# Nanobody changes against a poly-gamma-glutamate biosynthesis protein

The target is a poly-gamma-glutamate biosynthesis protein from Eubacteriales, possibly a single domain of it.

Target sequence: MNEELRKIILEDKEYYYGKGLKRVYRIITHNPLYQRGRYIIVARKAGYYSLNSDSIIHKLLCFHYTRKKNILGEKLGIELGPSVFGRRIKIYHNNIVVNGGAIIGDDCELYGDNCIGNKGSSSASLEAPILGNGVSLGVGAKVIGKIKIADNVKVSSCSLVNKNIDEKGSLYGGVPAKLIKNCNR

Starting nanobody, numbered sequentially like the target: QVQLQESGGGLVQAGGSLRLSCAASGRTSSLKTVGWFRQAPGKEREFVAAVLIEYDETYYADSVKGRFTISRDNAKNTVFLQMNSLKPEDTAVYYCAGSNGNGFGESSYYYKYWGKGTQVTVSS

The two are predicted to dock like this:
């Protein structure tokens, strides 16, 4: 397994699994944060072996992790497509659907009940959103279509983003989403 | 299945420019992302720039943003890295990398195909 992927998975384990007795407690109690961490790690492995399936062993691993991803995803209501998503993704709550053609940068936060998908009128890869680094989607926020969201944009709860957001760090909200606040760092 | 070959490296004075090329051959129709990485002696390989072929979207590491430009020539299956305002800190072996997927391209594990690298040396 690739060394960089191992480091990325370690970051996920530190956040989702915790350490020592906390980890044991999360395992025994079937903790939702732990279960989302399991899903994220399996999804990363499934994506990796999907892109690196030249050998029979790698094809079997691709099948194994894809199956495991689907089983866990059904239980959590989480569907991350076969696309590669960035480091340190934070999924705070369940019910997430991400189209396989979508791109999600590093340090993104999904608060739950999110959809990142195409319009359903053409191939998924040409009509799926691109999210920059550090993008935050509030509970129930949806991002739909061939659009790009700049780094560090925050999308308010229950909002629909269907147009590009070019200004880094801005706050958008509503249906359809409109600028609420420019970068206020 | 896809072979990548870098060219254009060399020695240049600080403030100067170089243009790297990455020629792709083989089953290039499956190639969806092309990126540039670099590795300085004693350091880990780091992301430089990438282009998503289907989206025609480009991404740059913060350390090179504004100085480097990635572009492509579809007719020749060639991707370029124009490096301007070079600094001694840019000295590294530069690698071209390719992926069959459209995902975010900063992580090296994402890339299946790798060139052998080309040396870029920036003297002070």
């Amino acid at each position: 397994m690739n060394e960089e992927l191992r480091k990325i998975i370690l970051e996920d384990k530190e956040y989702y699994y915790g350490k020592g007795l906390k980890r044991v407690y999360r395992i025994i109690t079937h903790n939702p944060l732990y279960q989302r961490g399991r899903y994220i790690i399996v999804a990363r492995k499934a994506g990796y072996y999907s892109l690196n399936s030249d050998s029979i062993i790698h094809k079997l691993l691709c099948f194994h992790y894809t199956r495991k991803k689907n089983i866990l995803g059904e239980k959590l209501g989480i569907e991350l497509g076969p696309s590669v998503f960035g480091r340190r993704i934070k999924i705070y709550h369940n019910n997430i659907v991400v189209n396989g053609g979508a791109i999600i940068g590093d340090d993104c936060e999904l608060y739950g009940d999110n959809c990142i998908g195409n319009k359903g009128s053409s191939s998924a890869s040409l009509e799926a959103p691109i999210l920059g680094n550090g993008v935050s989607l509030g509970v129930g926020a949806k991002v739909i279509g061939k659009i790009k969201i700049a780094d560090n944009v925050k999308v308010s709860s229950c909002s629909l983003v269907n147009k590009n957001i070019d200004e880094k760090g801005s706050l958008y909200g509503g249906v359809p989403a409109k600028l609420i606040k420019n970068c206020n760092r | 299945q896809v072979q990548l070959q870098e060219s254009g490296g060399g020695l240049v004075q600080a403030g100067g420019s170089l243009r790297l090329s990455c020629a792709a051959s083989g089953r290039t129709s499956s190639l969806k992302t092309v990126g540039w990485f670099r590795q300085a002696p004693g350091k880990e390989r780091e992301f430089v720039a990438a282009v998503l072929i289907e989206y025609d979207e480009t991404y740059y590491a913060d350390s090179v943003k504004g100085r480097f430009t990635i572009s492509r020539d579809n007719a020749k299956n060639t991707v370029f890295l124009q490096m301007n305002s070079l600094k001694p800190e840019d000295t590294a072996v530069y690698y071209c990398a390719g992926s069959n997927g459209n995902g975010f391209g900063e992580s090296s594990y994402y890339y299946k195909y790798w060139g052998k690298g080309t040396q870029v040396t920036v003297s002070s």

All structures and binding outcomes here are computed predictions, and none comes from an experiment.

## CDR3 and the target's helices

With S99R/Y109L, both in the binder's CDR3, predicted binding is much weaker. S99 only grazes target L51, but Y109 lies against target N2, L5, I8 and Y48, with a backbone hydrogen bond to E4. The mutant cannot be placed reliably. Leucine may be too small to replace the ring, though the added arginine could also be responsible.

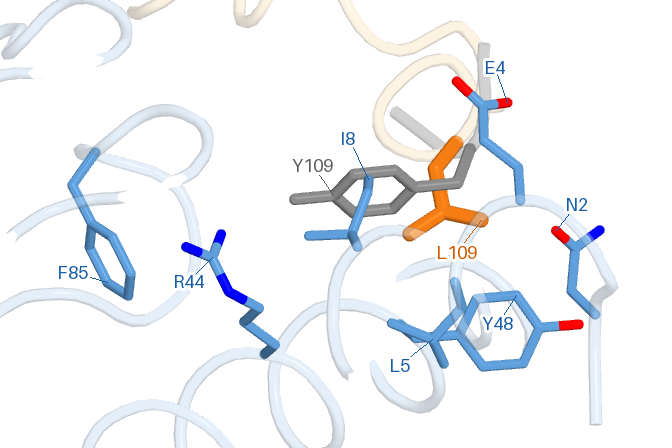
Y109L near target E4, L5, I8 and Y48, with the old side chain gray, the new one orange and target residues blue. Each close-up shows one of several predicted models, with close polar atoms joined by dashes; the text goes by what most predictions agree on, which may be fewer bonds.

F104Y/K112V leaves predicted binding about the same, so the starting sequence remains the working design. Binder residue 104 keeps target I103 but loses G105, while residue 112 trades a salt bridge with target D54 for packing on L51. Gains and losses may cancel.

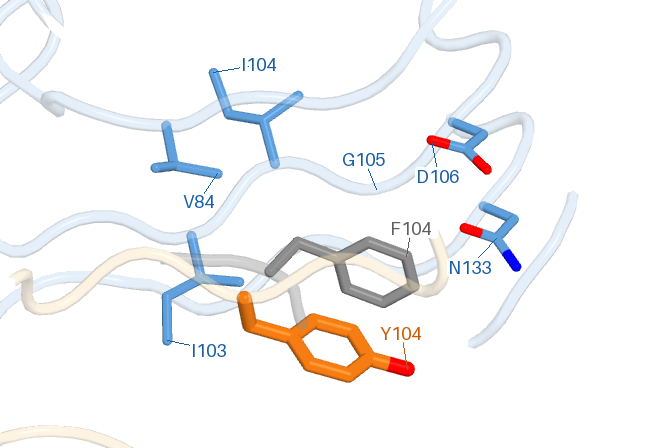
F104Y beside target I103, G105 and D106.

N102V/K112F is expected to hurt. Binder N102 only brushes target I103 and S125, and phenylalanine at 112 cannot form the D54 salt bridge. No dependable pose emerges, but the previous mutant tolerated losing that bridge, so its loss alone seems an insufficient explanation.

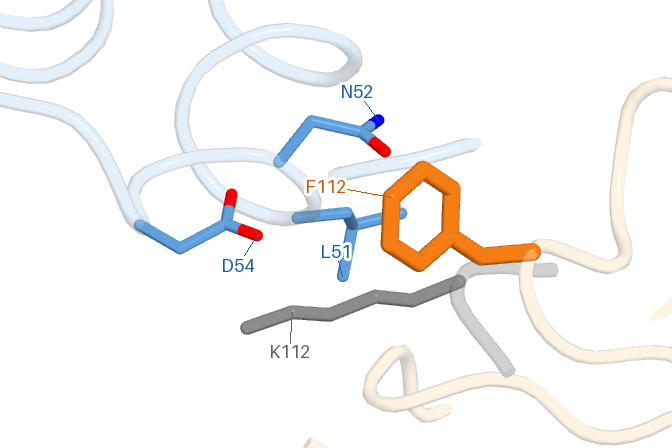
K112F near target L51, N52 and D54.

## CDR2 and the loops around target I103 and I130

Y55D/G101F is expected to be a far weaker binder. In CDR2, Y55 packs on target S125 and I130 and hydrogen-bonds to the backbone of G101, S125 and A128. Aspartate probably cannot reach as far, and a ring replacing the binder's G101, near target L51, may crowd CDR3. The modelled complex is too uncertain to tell.

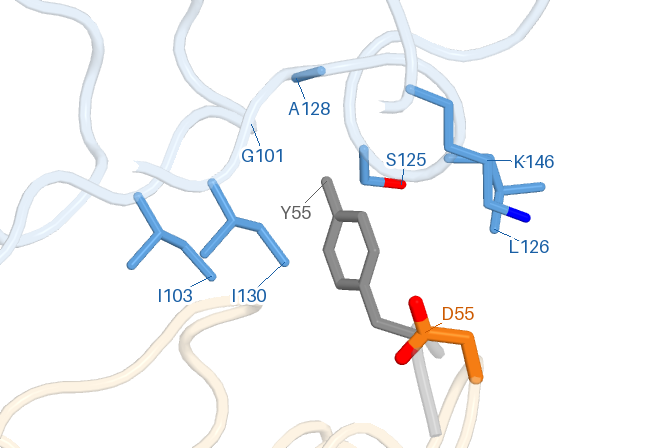
Y55D, laid onto the earlier design's pose, among target G101, S125, A128 and I130.

Predicted binding also falls sharply with Y55G/S107K, which yields no trustworthy pose. Glycine removes the side chain at 55 altogether. Lysine replaces a binder serine that skims target E4, I8 and R87, so it could meet either charge.

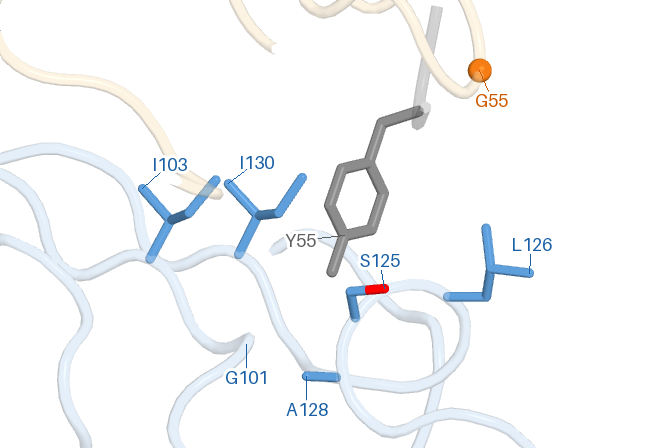
Y55G, laid onto the earlier design's pose, near target S125, A128 and I130.

For E54N/S99R, predicted binding is much weaker, again without a reliable placement. Binder E54 packs on target L126, and asparagine is shorter. S99R now appears in two poor mutants, which makes it suspect, though it is never tested alone.

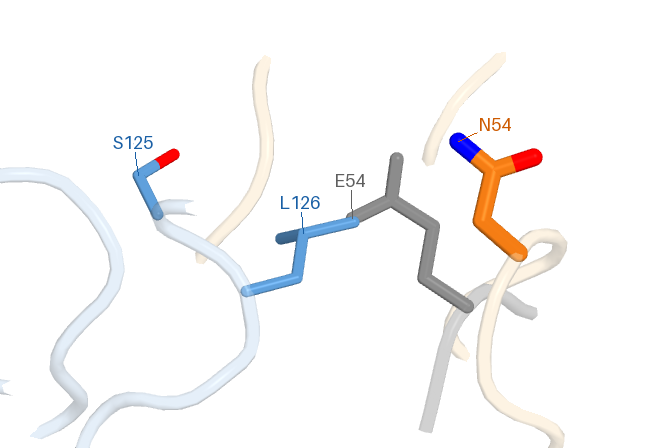
E54N beside target S125 and L126.

Y55R/G103V is expected to be a stronger binder and becomes the working design. R55 keeps the hydrogen bond to target A128 and packs on L126 and I130, plausibly because it combines a long aliphatic stem with a hydrogen-bonding tip. Binder V103 only grazes target V84. Elsewhere, binder N102 gains target I103, the framework E44 salt bridge to target K7 opens, and binder E106 moves away from the like-charged target D106. Neither change can take sole credit.

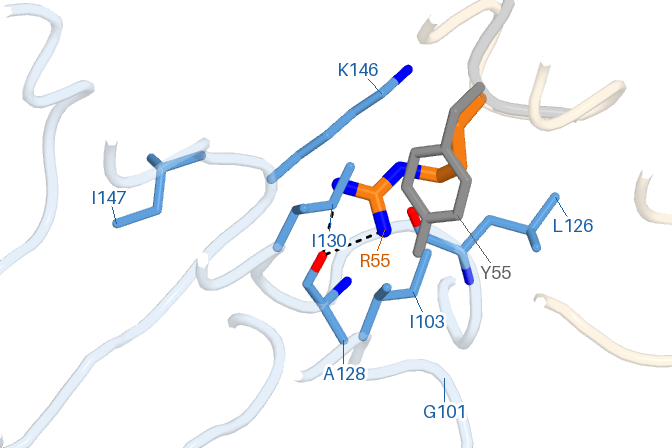
Y55R among target L126, A128 and I130.

F104Y/Y110A is expected to help, and both changes are carried forward. Binder Y104 adds target G105 and I130 to the phenylalanine's contacts with I103 and G132. A110 still touches target V84, though the hydrogen bond to the F85 backbone is gone. F104Y brought no net gain alongside K112V, so its value may depend on context, or the smaller residue at 110 may matter more.

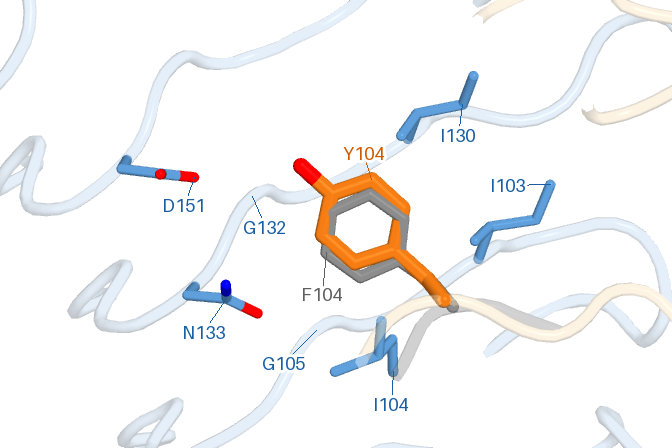
F104Y against target I103, G105, I130 and G132.

## The N-terminal helix and the I130 patch

With G101Y/Y109E, predicted binding is far weaker and the pose is unresolved. Glutamate would replace the binder's Y109 ring with a negative charge near target E4 and the nonpolar L5 and I8. As before, an aromatic residue may also fit badly at binder position 101.

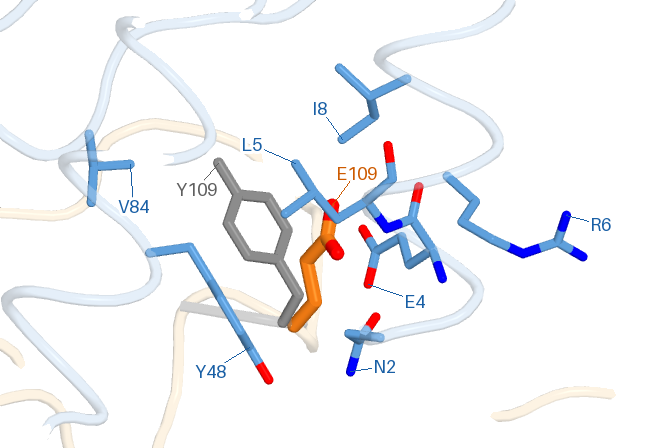
Y109E, laid onto the earlier design's pose, near target E4, L5, I8 and Y48.

R55F/A110V is expected to be a weaker binder. F55 packs on target I103, L126 and I130 but cannot supply the hydrogen bond to A128, while V110 meets target V84 just as alanine did. Extra nonpolar contact apparently does not make up for the lost polar one.

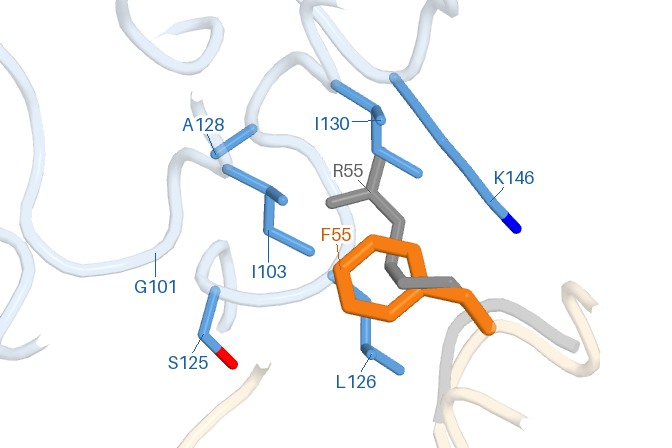
R55F among target I103, L126, A128 and I130.

R55K/Y109V is expected to hurt badly. K55 keeps the charge and packs on target I103 and I130, yet loses the A128 hydrogen bond, suggesting that charge alone is not enough. V109 retains target E4, L5 and Y48 but gives up N2, I8 and the backbone bond to E4. A new hydrogen bond from binder S107 to E4 evidently does not compensate.

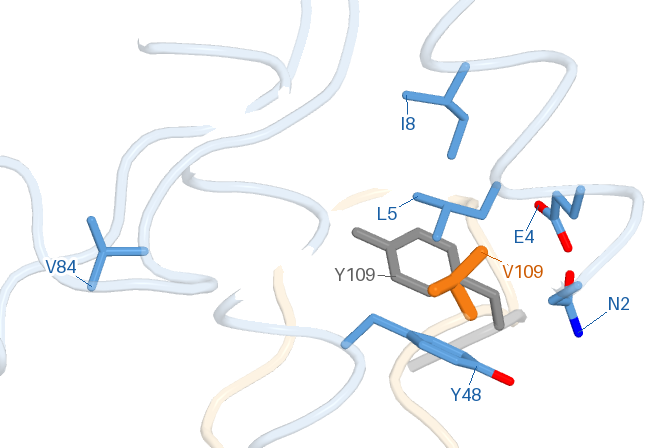
Y109V near target N2, E4, L5, I8 and Y48.

Predicted binding is weaker for E57W/Y109V. V109 sheds the same contacts, and in CDR2, W57 packs on target I130 and K148 but forfeits the salt bridge to that lysine. The drop is smaller than in the previous mutant, hinting that R55K costs more than E57W.

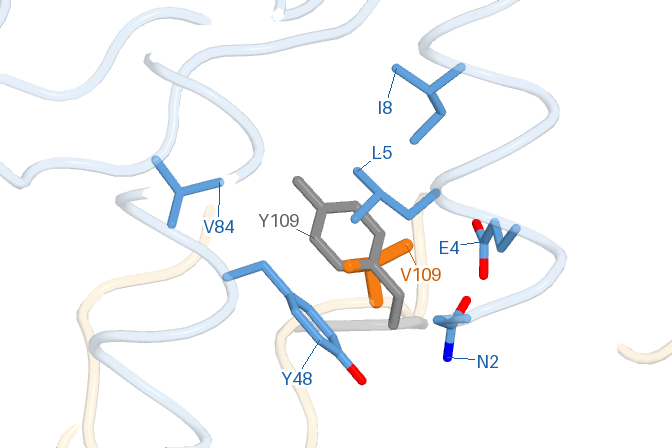
Y109V beside target E4, L5 and Y48.

R55Y/Y109R is expected to be a much weaker binder, with no credible pose. Tyrosine at 55 was compatible with the starting interface, so suspicion falls mainly on R109, whose charge may sit poorly against target L5 and I8.

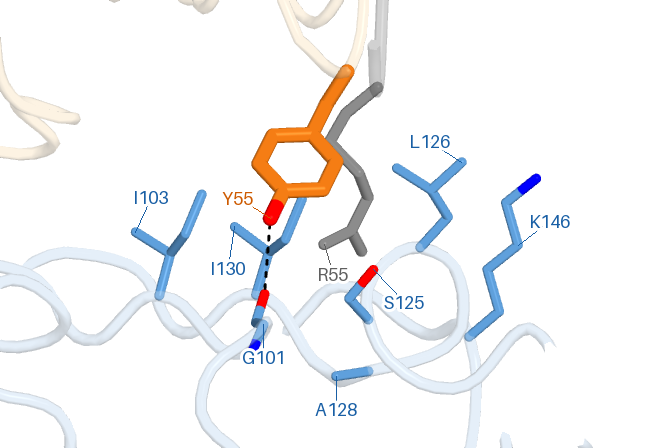
R55Y near target G101, S125, A128 and I130.

## The V84 to R87 loop and its neighbors

E106L/S107F gives stronger predicted binding and becomes the working design. Where binder S107 made only glancing contact, F107 packs on target E4, I8, V84, G86 and R87, bridging helix and loop. L106 hardly touches the target but removes an acid near its E4 and D106. Binder V103 and Y104 also settle onto target V84. Both better packing and less repulsion could contribute.

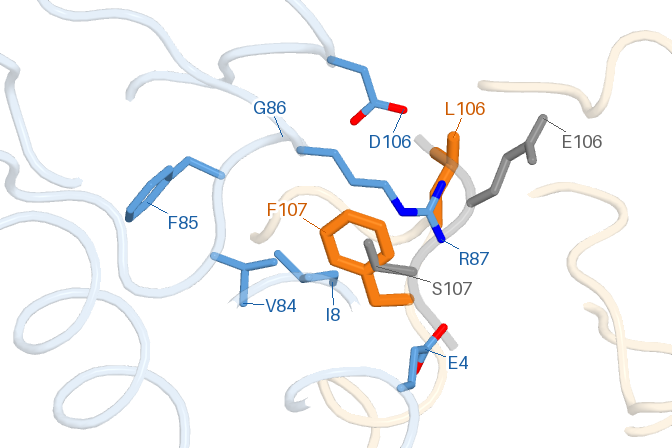
S107F and E106L near target E4, I8, V84, R87 and D106.

E57V/A110W is expected to hurt severely. V57 still touches target I130 and K148, but without the salt bridge. W110 packs on target V84 while binder Y104 loses V84, F85 and G86, so the bulky indole may be displacing a more useful contact.

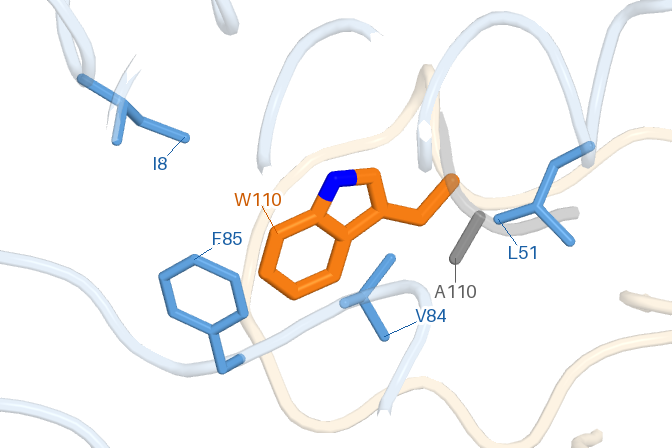
A110W near target L51, V84 and F85.

For R55Q/Y104V, predicted binding is far weaker. In the working design, R55 hydrogen-bonds to the backbone of target G101 and A128 and packs on L126 and I130; Q55 keeps only L126. Binder Y104 spans target V84 to G86 and I103 to D106, hydrogen-bonding to D106, whereas valine reaches only I103. Both substitutes look too short.

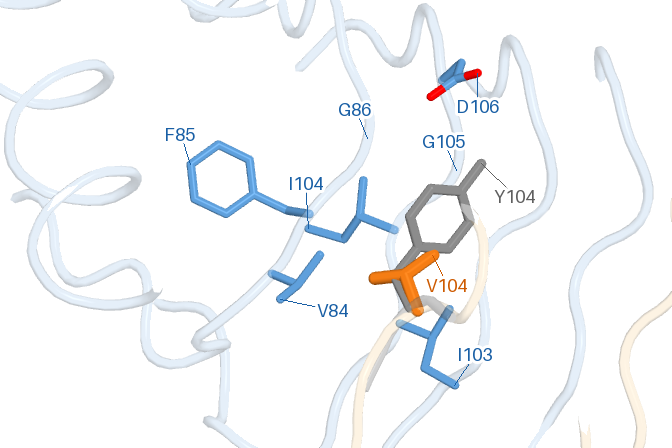
Y104V between target V84, I103 and D106.

L52F/Y104K is expected to be a much weaker binder. In CDR2, F52 packs on target I103 as leucine did. K104 touches target S83, V84 and I103 but forms no salt bridge with D106, and binder V103 and Y109 both lose V84. A flexible chain seems a poor substitute for the broad ring.

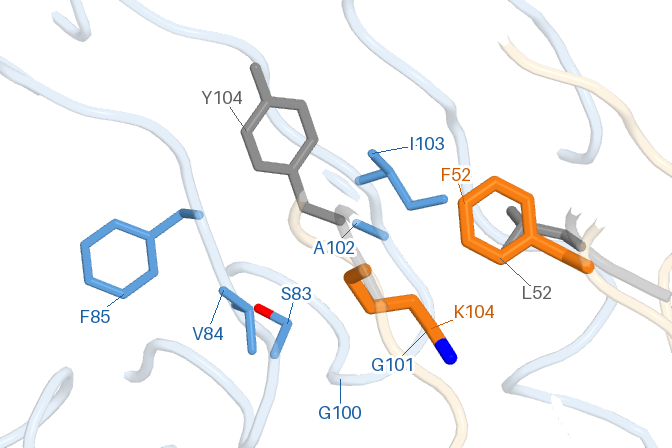
Y104K and L52F near target S83, V84 and I103.

## What the target wants

The best design carries Y55R/G103V/F104Y/E106L/S107F/Y110A. It has a confidently modelled interface and is expected to bind far more strongly than the starting nanobody.

Final sequence: QVQLQESGGGLVQAGGSLRLSCAASGRTSSLKTVGWFRQAPGKEREFVAAVLIERDETYYADSVKGRFTISRDNAKNTVFLQMNSLKPEDTAVYYCAGSNGNVYGLFSYAYKYWGKGTQVTVSS

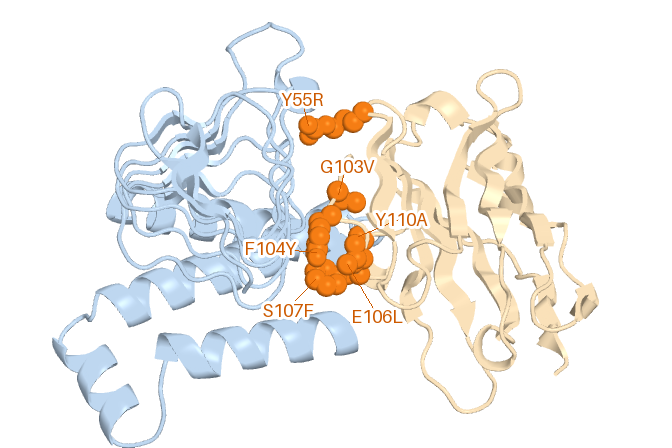
The final complex, with the target pale blue, the binder pale orange and side chains that differ from the start as orange spheres.

The predictions favor aromatic side chains across the binder's CDR3: Y104 between the target's V84 and I103 loops, F107 between its I8 and R87, and Y109 on its N-terminal helix, where binder S108 hydrogen-bonds to target E4. In CDR2 they favor arginine at 55, long enough to pack on target L126 and I130 while bonding to the backbone, and glutamate at 57, opposite target K148. The final model also has salt bridges from binder K112 to target D54 and from binder E44 to target K7, though both appear dispensable.

The predictions lean toward valine at binder position 103, an uncharged residue at 106 and a small one at 110. They disfavor replacing Y109, short side chains at 55, valine or lysine at 104, and bulk at 99 or 101. Because every mutant pairs two changes, each single-position preference remains an inference.